Design review: a 64-residue minibinder for a DUF1844 domain-containing protein

The target is a DUF1844 domain-containing protein from Cyclonatronum, and the sequence used may be one domain of it.

Target sequence: MELPLKELPEEKKQMLLFMMLLQQYEKIALMNLGEIPNPVHNQKEVDLKAARFATDTINMLRSYTAGNLNEDTAAYLESLYSKVNGKLQELLRQEAQQKKDDAEPESANGTAGNV

Starting minibinder, the first reference: SFEGLSPDEKFYIKKLPLLIQALKILRDAGLISEDEKNRLISQAINGEVDISAIFDWVERILMQ

The structures, and every gain, loss or neutral result described here, are computational estimates; none was measured.

1. The first variant carried L62R, near the end of the binder's helix 3. It came out as a large predicted loss, and the reference stayed as it was. L62 had sat against the target's L5, L16 and M20, a wholly nonpolar patch. R62 touched only the target's L3, and the binder's I25 also lost its contacts with K12 and M15. The likely reason is that a long, charged side chain is poorly suited to a greasy patch that had held a leucine.

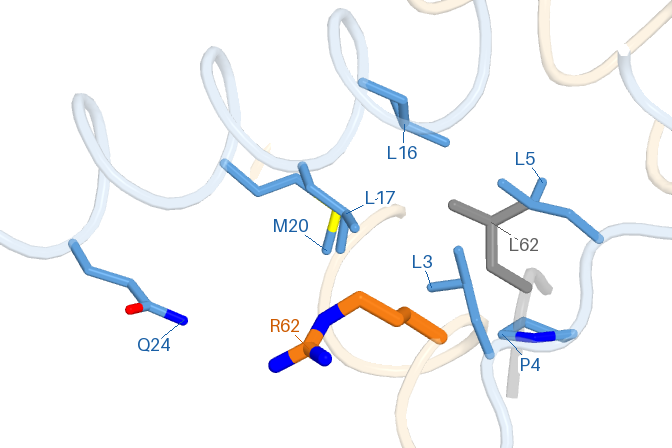
Close-up of L62R with target residues L5, L16 and M20 among those drawn; the old side chain is gray, the new one orange and the target's residues blue. The close-ups each come from a single predicted structure, whose polar contacts are dashed; the discussion ignores those that don't recur across predictions.

2. The next variant combined L18A, in the middle of helix 1, with Q64N, at the binder's last residue. The pair gave a large predicted loss and was not kept. L18 had been in contact with the target's M19, D72, T73 and Y76, whereas A18 kept only Y76. Q64 had made marginal contact with the target's first four residues, and N64 made none that lasted. New polar contacts appeared elsewhere, including a salt bridge from the binder's D8 to K87, but did not rescue the prediction. Lost side-chain bulk at position 18 may explain much of this, though the two mutations were not separated.

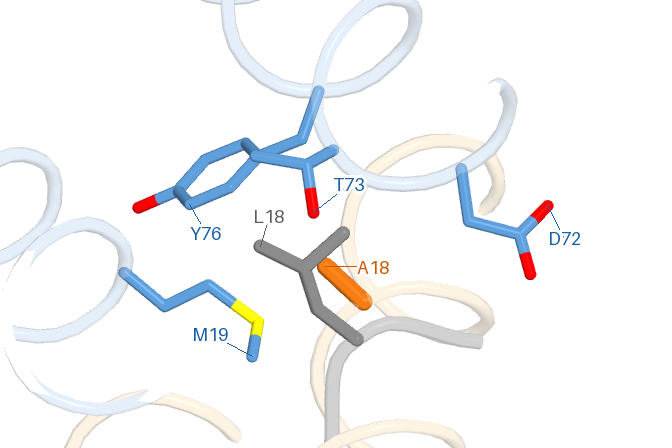
Close-up of L18A with target residues M19, D72, T73 and Y76.

3. S52W placed a large aromatic residue near the start of helix 3. It brought no meaningful predicted change, so the reference was retained. S52 had only grazed the target's Q23 and K27. W52 reached much further, touching E26, K27, L30 and I36 and hydrogen-bonding to Q23 and E26. More contact was therefore not matched by a better prediction. One possible reading is that this mostly polar edge of the site offers little reward for a large aromatic group.

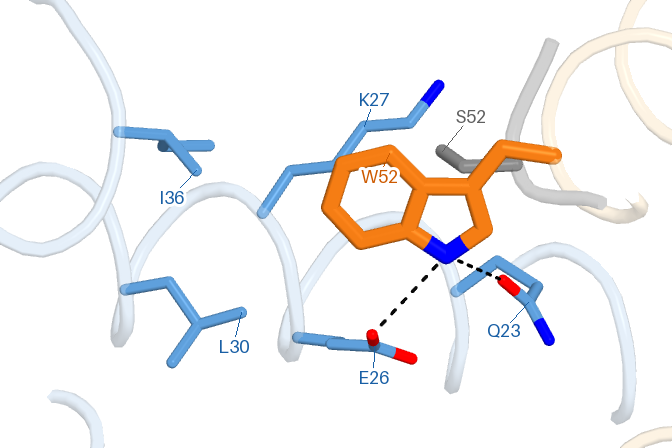
Close-up of S52W with target residues Q23, E26, K27, L30 and I36.

4. Two helix 3 mutations, E59Q and L62M, were made together. The result was a predicted gain, and both were carried forward into a new reference. E59 had rested against the target's M20; Q59 kept that contact and added a hydrogen bond to Q24. M62 still touched L16 and M20, gained L17 and gave up L5. A neutral amide beside Q24 and a flexible nonpolar side chain among leucines and methionines both seem chemically suitable, but the variant does not show which mutation mattered, or whether both did.

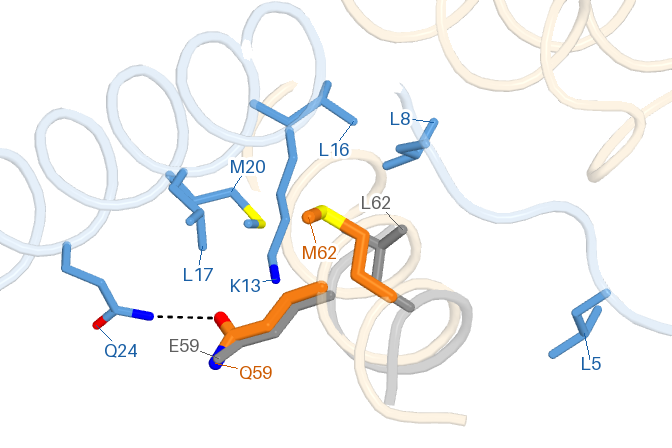
Close-up of E59Q and L62M with target residues L5, L16, L17, M20 and Q24 among those drawn.

5. P7F changed a residue near the start of helix 1. This was a predicted loss, and the mutation was dropped. Neither P7 nor F7 made a lasting contact with the target, so the interface offers no explanation for the decline.

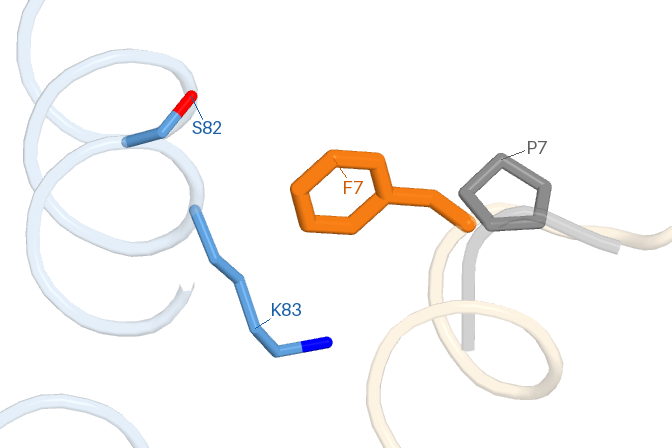
Close-up of P7F with target residues S82 and K83.

6. This variant paired L18F on helix 1 with M62A on helix 3. Together they produced a large predicted loss, leaving the reference in place. F18 held on to the target's M19, T73 and Y76 and added L22, so position 18 lost no listed contact. A62, by contrast, kept M20 but no longer reached L16 or L17. The binder's K15 also lost its contact with E26 beyond their salt bridge. The shortened side chain at 62 is a plausible contributor, but the phenylalanine cannot be cleared, because the two were changed together.

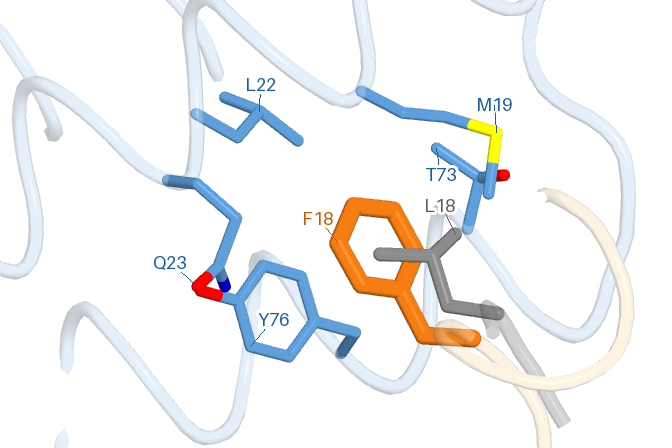
Close-up of L18F with target residues M19, L22, Q23, T73 and Y76.

7. I25M, toward the end of helix 1, was combined with F55H on helix 3. A large predicted loss followed, and neither mutation was kept. In the reference, I25 lay against the target's K12, M15 and L16, while F55 covered M19 and Q23. The variant's placement on the target was too uncertain for its new contacts to be read. Swapping phenylalanine for the more polar histidine could have weakened the nonpolar contact, but the share owed to each mutation is unknown.

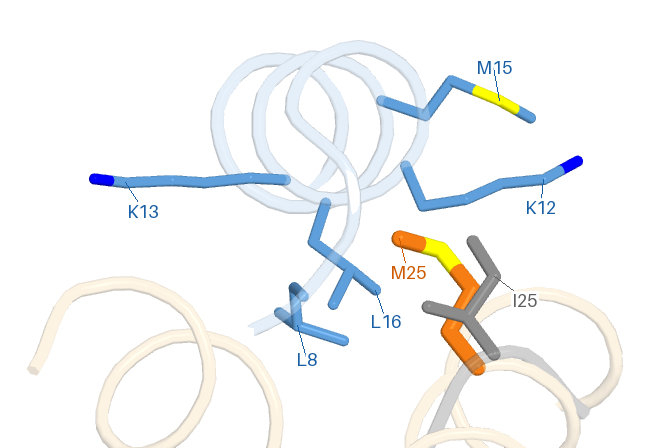
Close-up of I25M, with the variant laid onto the earlier design's pose, and target residues L8, K12, K13, M15 and L16.

8. P17R altered a helix 1 residue facing the target's D72. It gave a predicted gain and became part of the reference, alongside Q59 and M62. P17 had only rested against D72, whereas R17 formed a salt bridge with it. The neighboring K14 also picked up a contact with the target's A75. The simplest inference is charge matching: a positive side chain now answers an acidic one that proline could touch but not pair with.

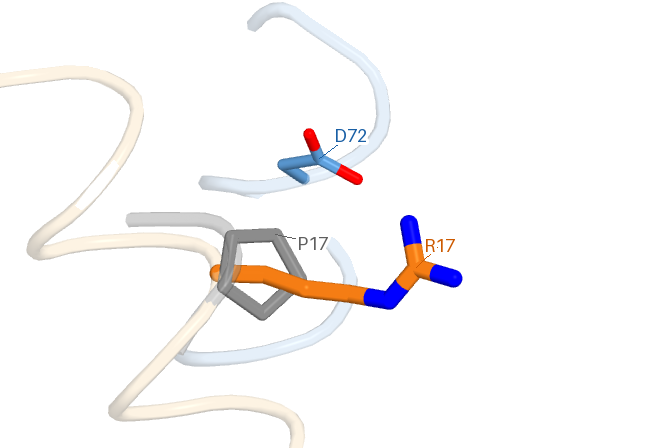
Close-up of P17R with target residue D72.

9. Two helix 1 positions received tryptophan in one variant, F11W and L18W. The outcome was a large predicted loss, and the reference was unchanged. W11 kept the target's E26, Y76, S79 and K83 but lost L80. W18 kept M19, T73 and Y76 and gained L22. Several contacts also appeared elsewhere, among them the binder's I25 with L8 and V58 with M20. The contact list alone does not account for so large a drop; the extra bulk may have fitted poorly, but which tryptophan was responsible remains open.

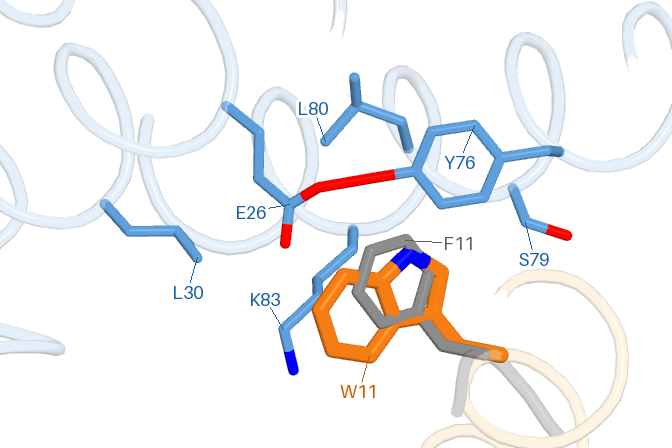
Close-up of F11W with target residues E26, L30, Y76, S79, L80 and K83.

10. F11R on helix 1 was joined with M62F on helix 3. The pair was a large predicted loss and was discarded. R11 kept only the target's S79 and K83, losing E26, Y76 and L80, and it placed its positive charge close to that of K83. F62 stayed in contact with L16, L17 and M20 but lost L5 and K13. Repulsion between like charges at position 11 is a reasonable suspect, although the effect of F62 was not isolated.

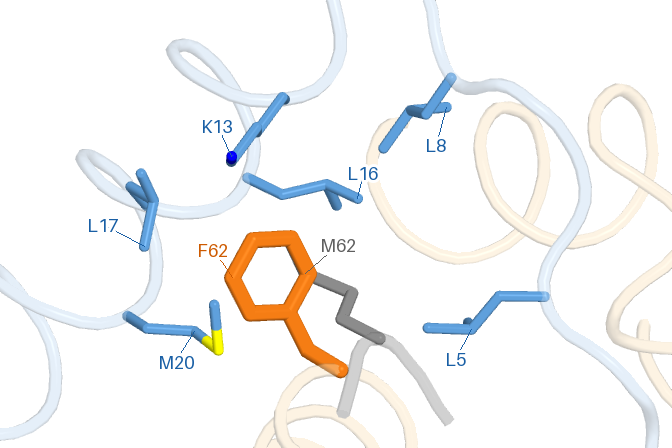
Close-up of M62F with target residues L5, L8, K13, L16, L17 and M20.

11. P7F returned here, now on the reference containing R17 and together with K14R, also on helix 1. The prediction was essentially level, and the reference stood. F7 touched the target's S79, S82 and K83, where P7 had made no lasting contact. R14 kept A75 and exchanged S79 for Y76. K14R preserved the positive charge, which may help explain why that position tolerated the change, but the added aromatic contacts brought no predicted benefit.

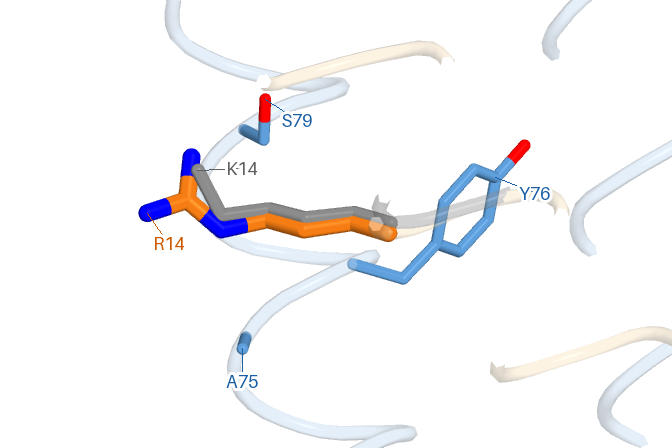
Close-up of K14R with target residues A75, Y76 and S79.

12. P7F was then made alone on the same reference. There was no clear predicted change, and P7 was retained. F7 lay against the target's S82 and K83, and the binder's Q21 gained a hydrogen bond to T73. The same mutation had been a predicted loss before R17 was present. The contacts do not explain that difference, so position 7 is best regarded as uncertain, with no sign of an advantage for phenylalanine.

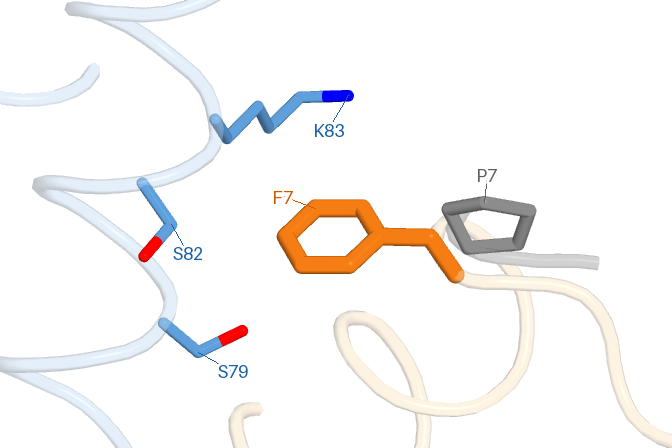
Close-up of P7F with target residues S79, S82 and K83.

13. K14Q and A22V, both on helix 1, were introduced together. They led to a large predicted loss, and the reference was kept. Q14 retained the target's A75 and S79 and added Y76. V22 made fuller contact with L16, M19 and M20 than A22 had, while the binder's Q59 lost its contact with M20. Gained contacts thus accompanied a much poorer prediction. Extra bulk at 22 might have disturbed a close fit, but the lost charge at 14 is also a candidate, and the variant cannot decide between them.

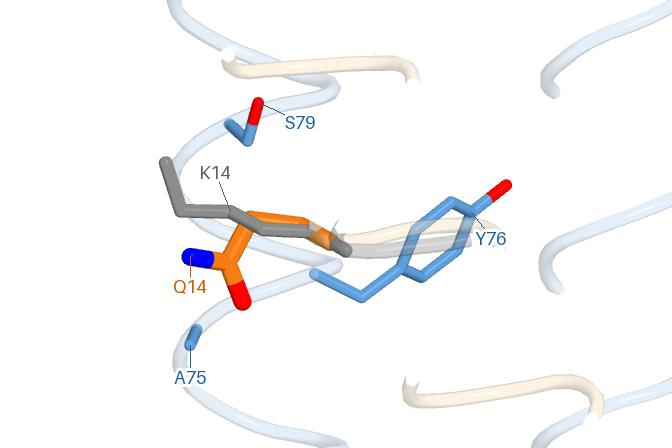
Close-up of K14Q with target residues A75, Y76 and S79.

14. Q43K changed a residue on helix 2. The prediction was unchanged, and Q43 stayed. Neither side chain made a lasting contact with the target. That fits a position away from the interface, where adding a positive charge had little to act on.

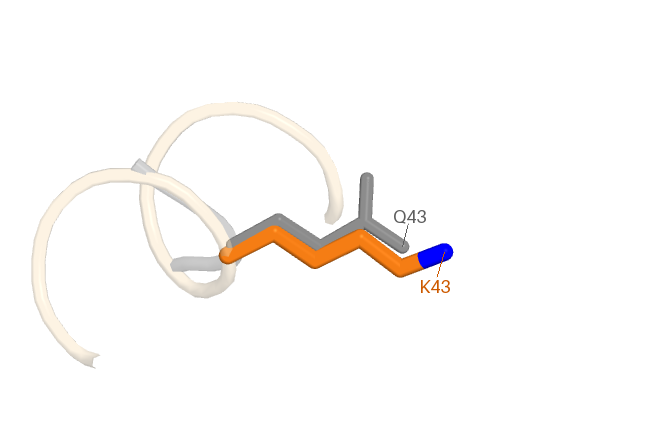
Close-up of Q43K, with no target residue close enough to be drawn.

15. K14R was next tried by itself on helix 1. It was predicted to be neutral, so K14 remained. R14 kept contact with the target's A75 and traded S79 for Y76, as it had beside F7. Both side chains are long and positively charged, which probably makes them near equivalents here.

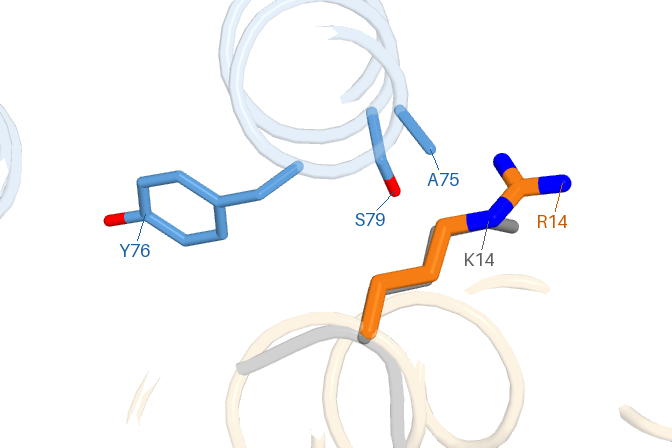
Close-up of K14R with target residues A75, Y76 and S79.

16. S52D put an acidic residue near the start of helix 3. The predicted effect was flat, and S52 was kept. Both side chains touched the target's K27, but D52 also brought its negative charge close to that of E26. Attraction to the lysine and repulsion from the glutamate may roughly cancel.

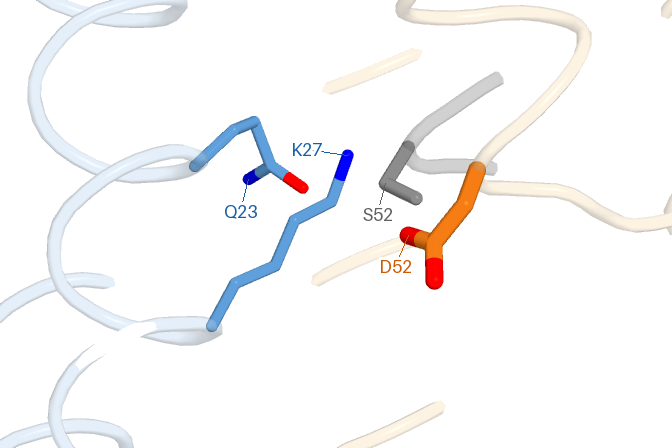
Close-up of S52D with target residues Q23 and K27.

17. I25D replaced a nonpolar residue toward the end of helix 1 with an acidic one. This was a large predicted loss, and I25 was retained. D25 formed a salt bridge with the target's K12 but abandoned M15 and L16. Small gains elsewhere, such as the binder's L26 touching L8, did not compensate. The inference is that one new charge pair could not replace the nonpolar contact isoleucine had provided.

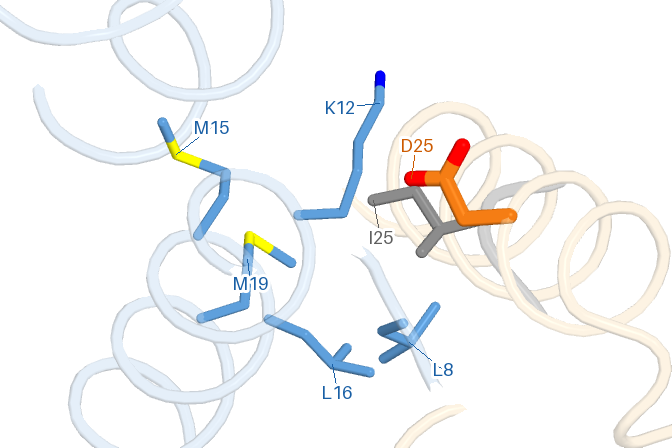
Close-up of I25D with target residues L8, K12, M15, L16 and M19.

18. A22D changed a small helix 1 residue lying close to the target's L16 and M19. The variant showed a large predicted loss and was rejected. D22 made firmer contact with those same two residues than A22 had, so lack of contact was not the problem. More likely, a negative charge was unfavorable against two nonpolar side chains that offer it no partner.

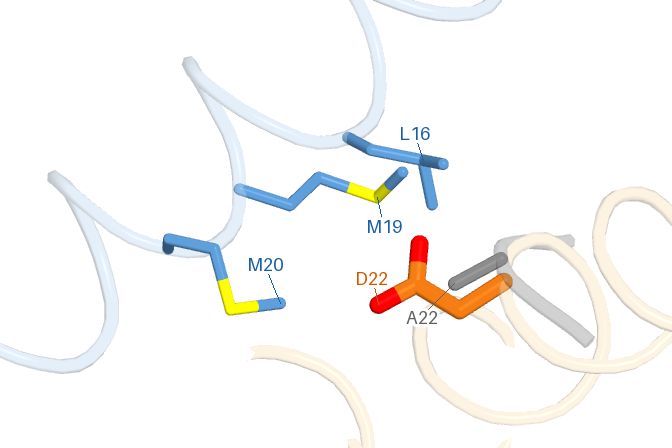
Close-up of A22D with target residues L16, M19 and M20.

19. F11S exchanged the helix 1 phenylalanine for a small polar residue. It too was a large predicted loss, and F11 stayed in the reference. F11 had spanned the target's E26, Y76, S79, L80 and K83. S11 kept only K83, with a hydrogen bond, and the binder's D8 lost its salt bridge to that same lysine. Serine is probably too small to fill the space left by the aromatic ring.

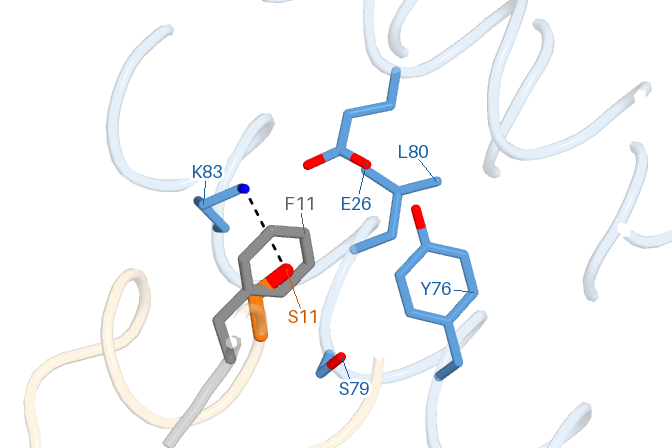
Close-up of F11S with target residues E26, Y76, S79, L80 and K83.

The best design overall was therefore the variant from paragraph 8, carrying P17R, E59Q and L62M. It was predicted to be far better than the starting minibinder, and its modelled interface was confident.

Best design sequence: SFEGLSPDEKFYIKKLRLLIQALKILRDAGLISEDEKNRLISQAINGEVDISAIFDWVQRIMMQ

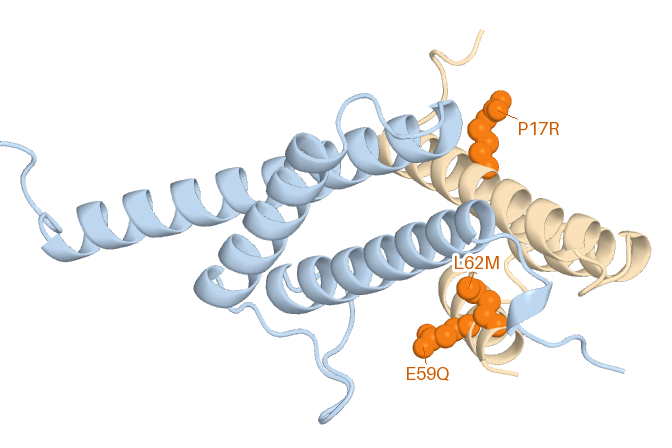
The whole complex, with the target in pale blue, the binder in pale orange and the side chains that differ from the start as orange spheres.

What this target wants from a binder

The predictions favor a nonpolar face on helix 1, supported by helix 3. Position 11 is best served by phenylalanine, which covers the target's Y76, L80 and neighboring residues. Serine alone was a large predicted loss there; arginine and tryptophan also failed, but each in a pair. Position 25 favors isoleucine against M15 and L16, and aspartate was clearly disfavored despite its salt bridge. The I25M result is clouded by F55H, which also leaves the case for F55 suggestive only.

Leucine is the safest choice at position 18, beside M19, T73 and Y76. Alanine, phenylalanine and tryptophan all appeared in losing variants, though never alone. Position 22 favors a small, uncharged residue: aspartate was poor by itself, while valine was tested only alongside K14Q. At position 62, a flexible nonpolar side chain suits L16, L17 and M20. Arginine was strongly disfavored, methionine arrived in a gain shared with E59Q, and alanine and phenylalanine remain unresolved.

Charge helps where the target supplies an opposite partner. Arginine at 17, facing D72, is the clearest example because it was tested alone. At position 14, lysine and arginine look interchangeable. The salt bridges from the binder's D8 to K83, K15 to E26 and D56 to K27 follow the same logic, but those residues were never mutated.

Positions 43 and 52 offered no predicted gain from the changes tried, and phenylalanine at 7 ranged from neutral to worse. The main things to avoid are charges set against the leucine and methionine patch, loss of bulk at position 11, and the assumption that more contacts must mean stronger predicted binding.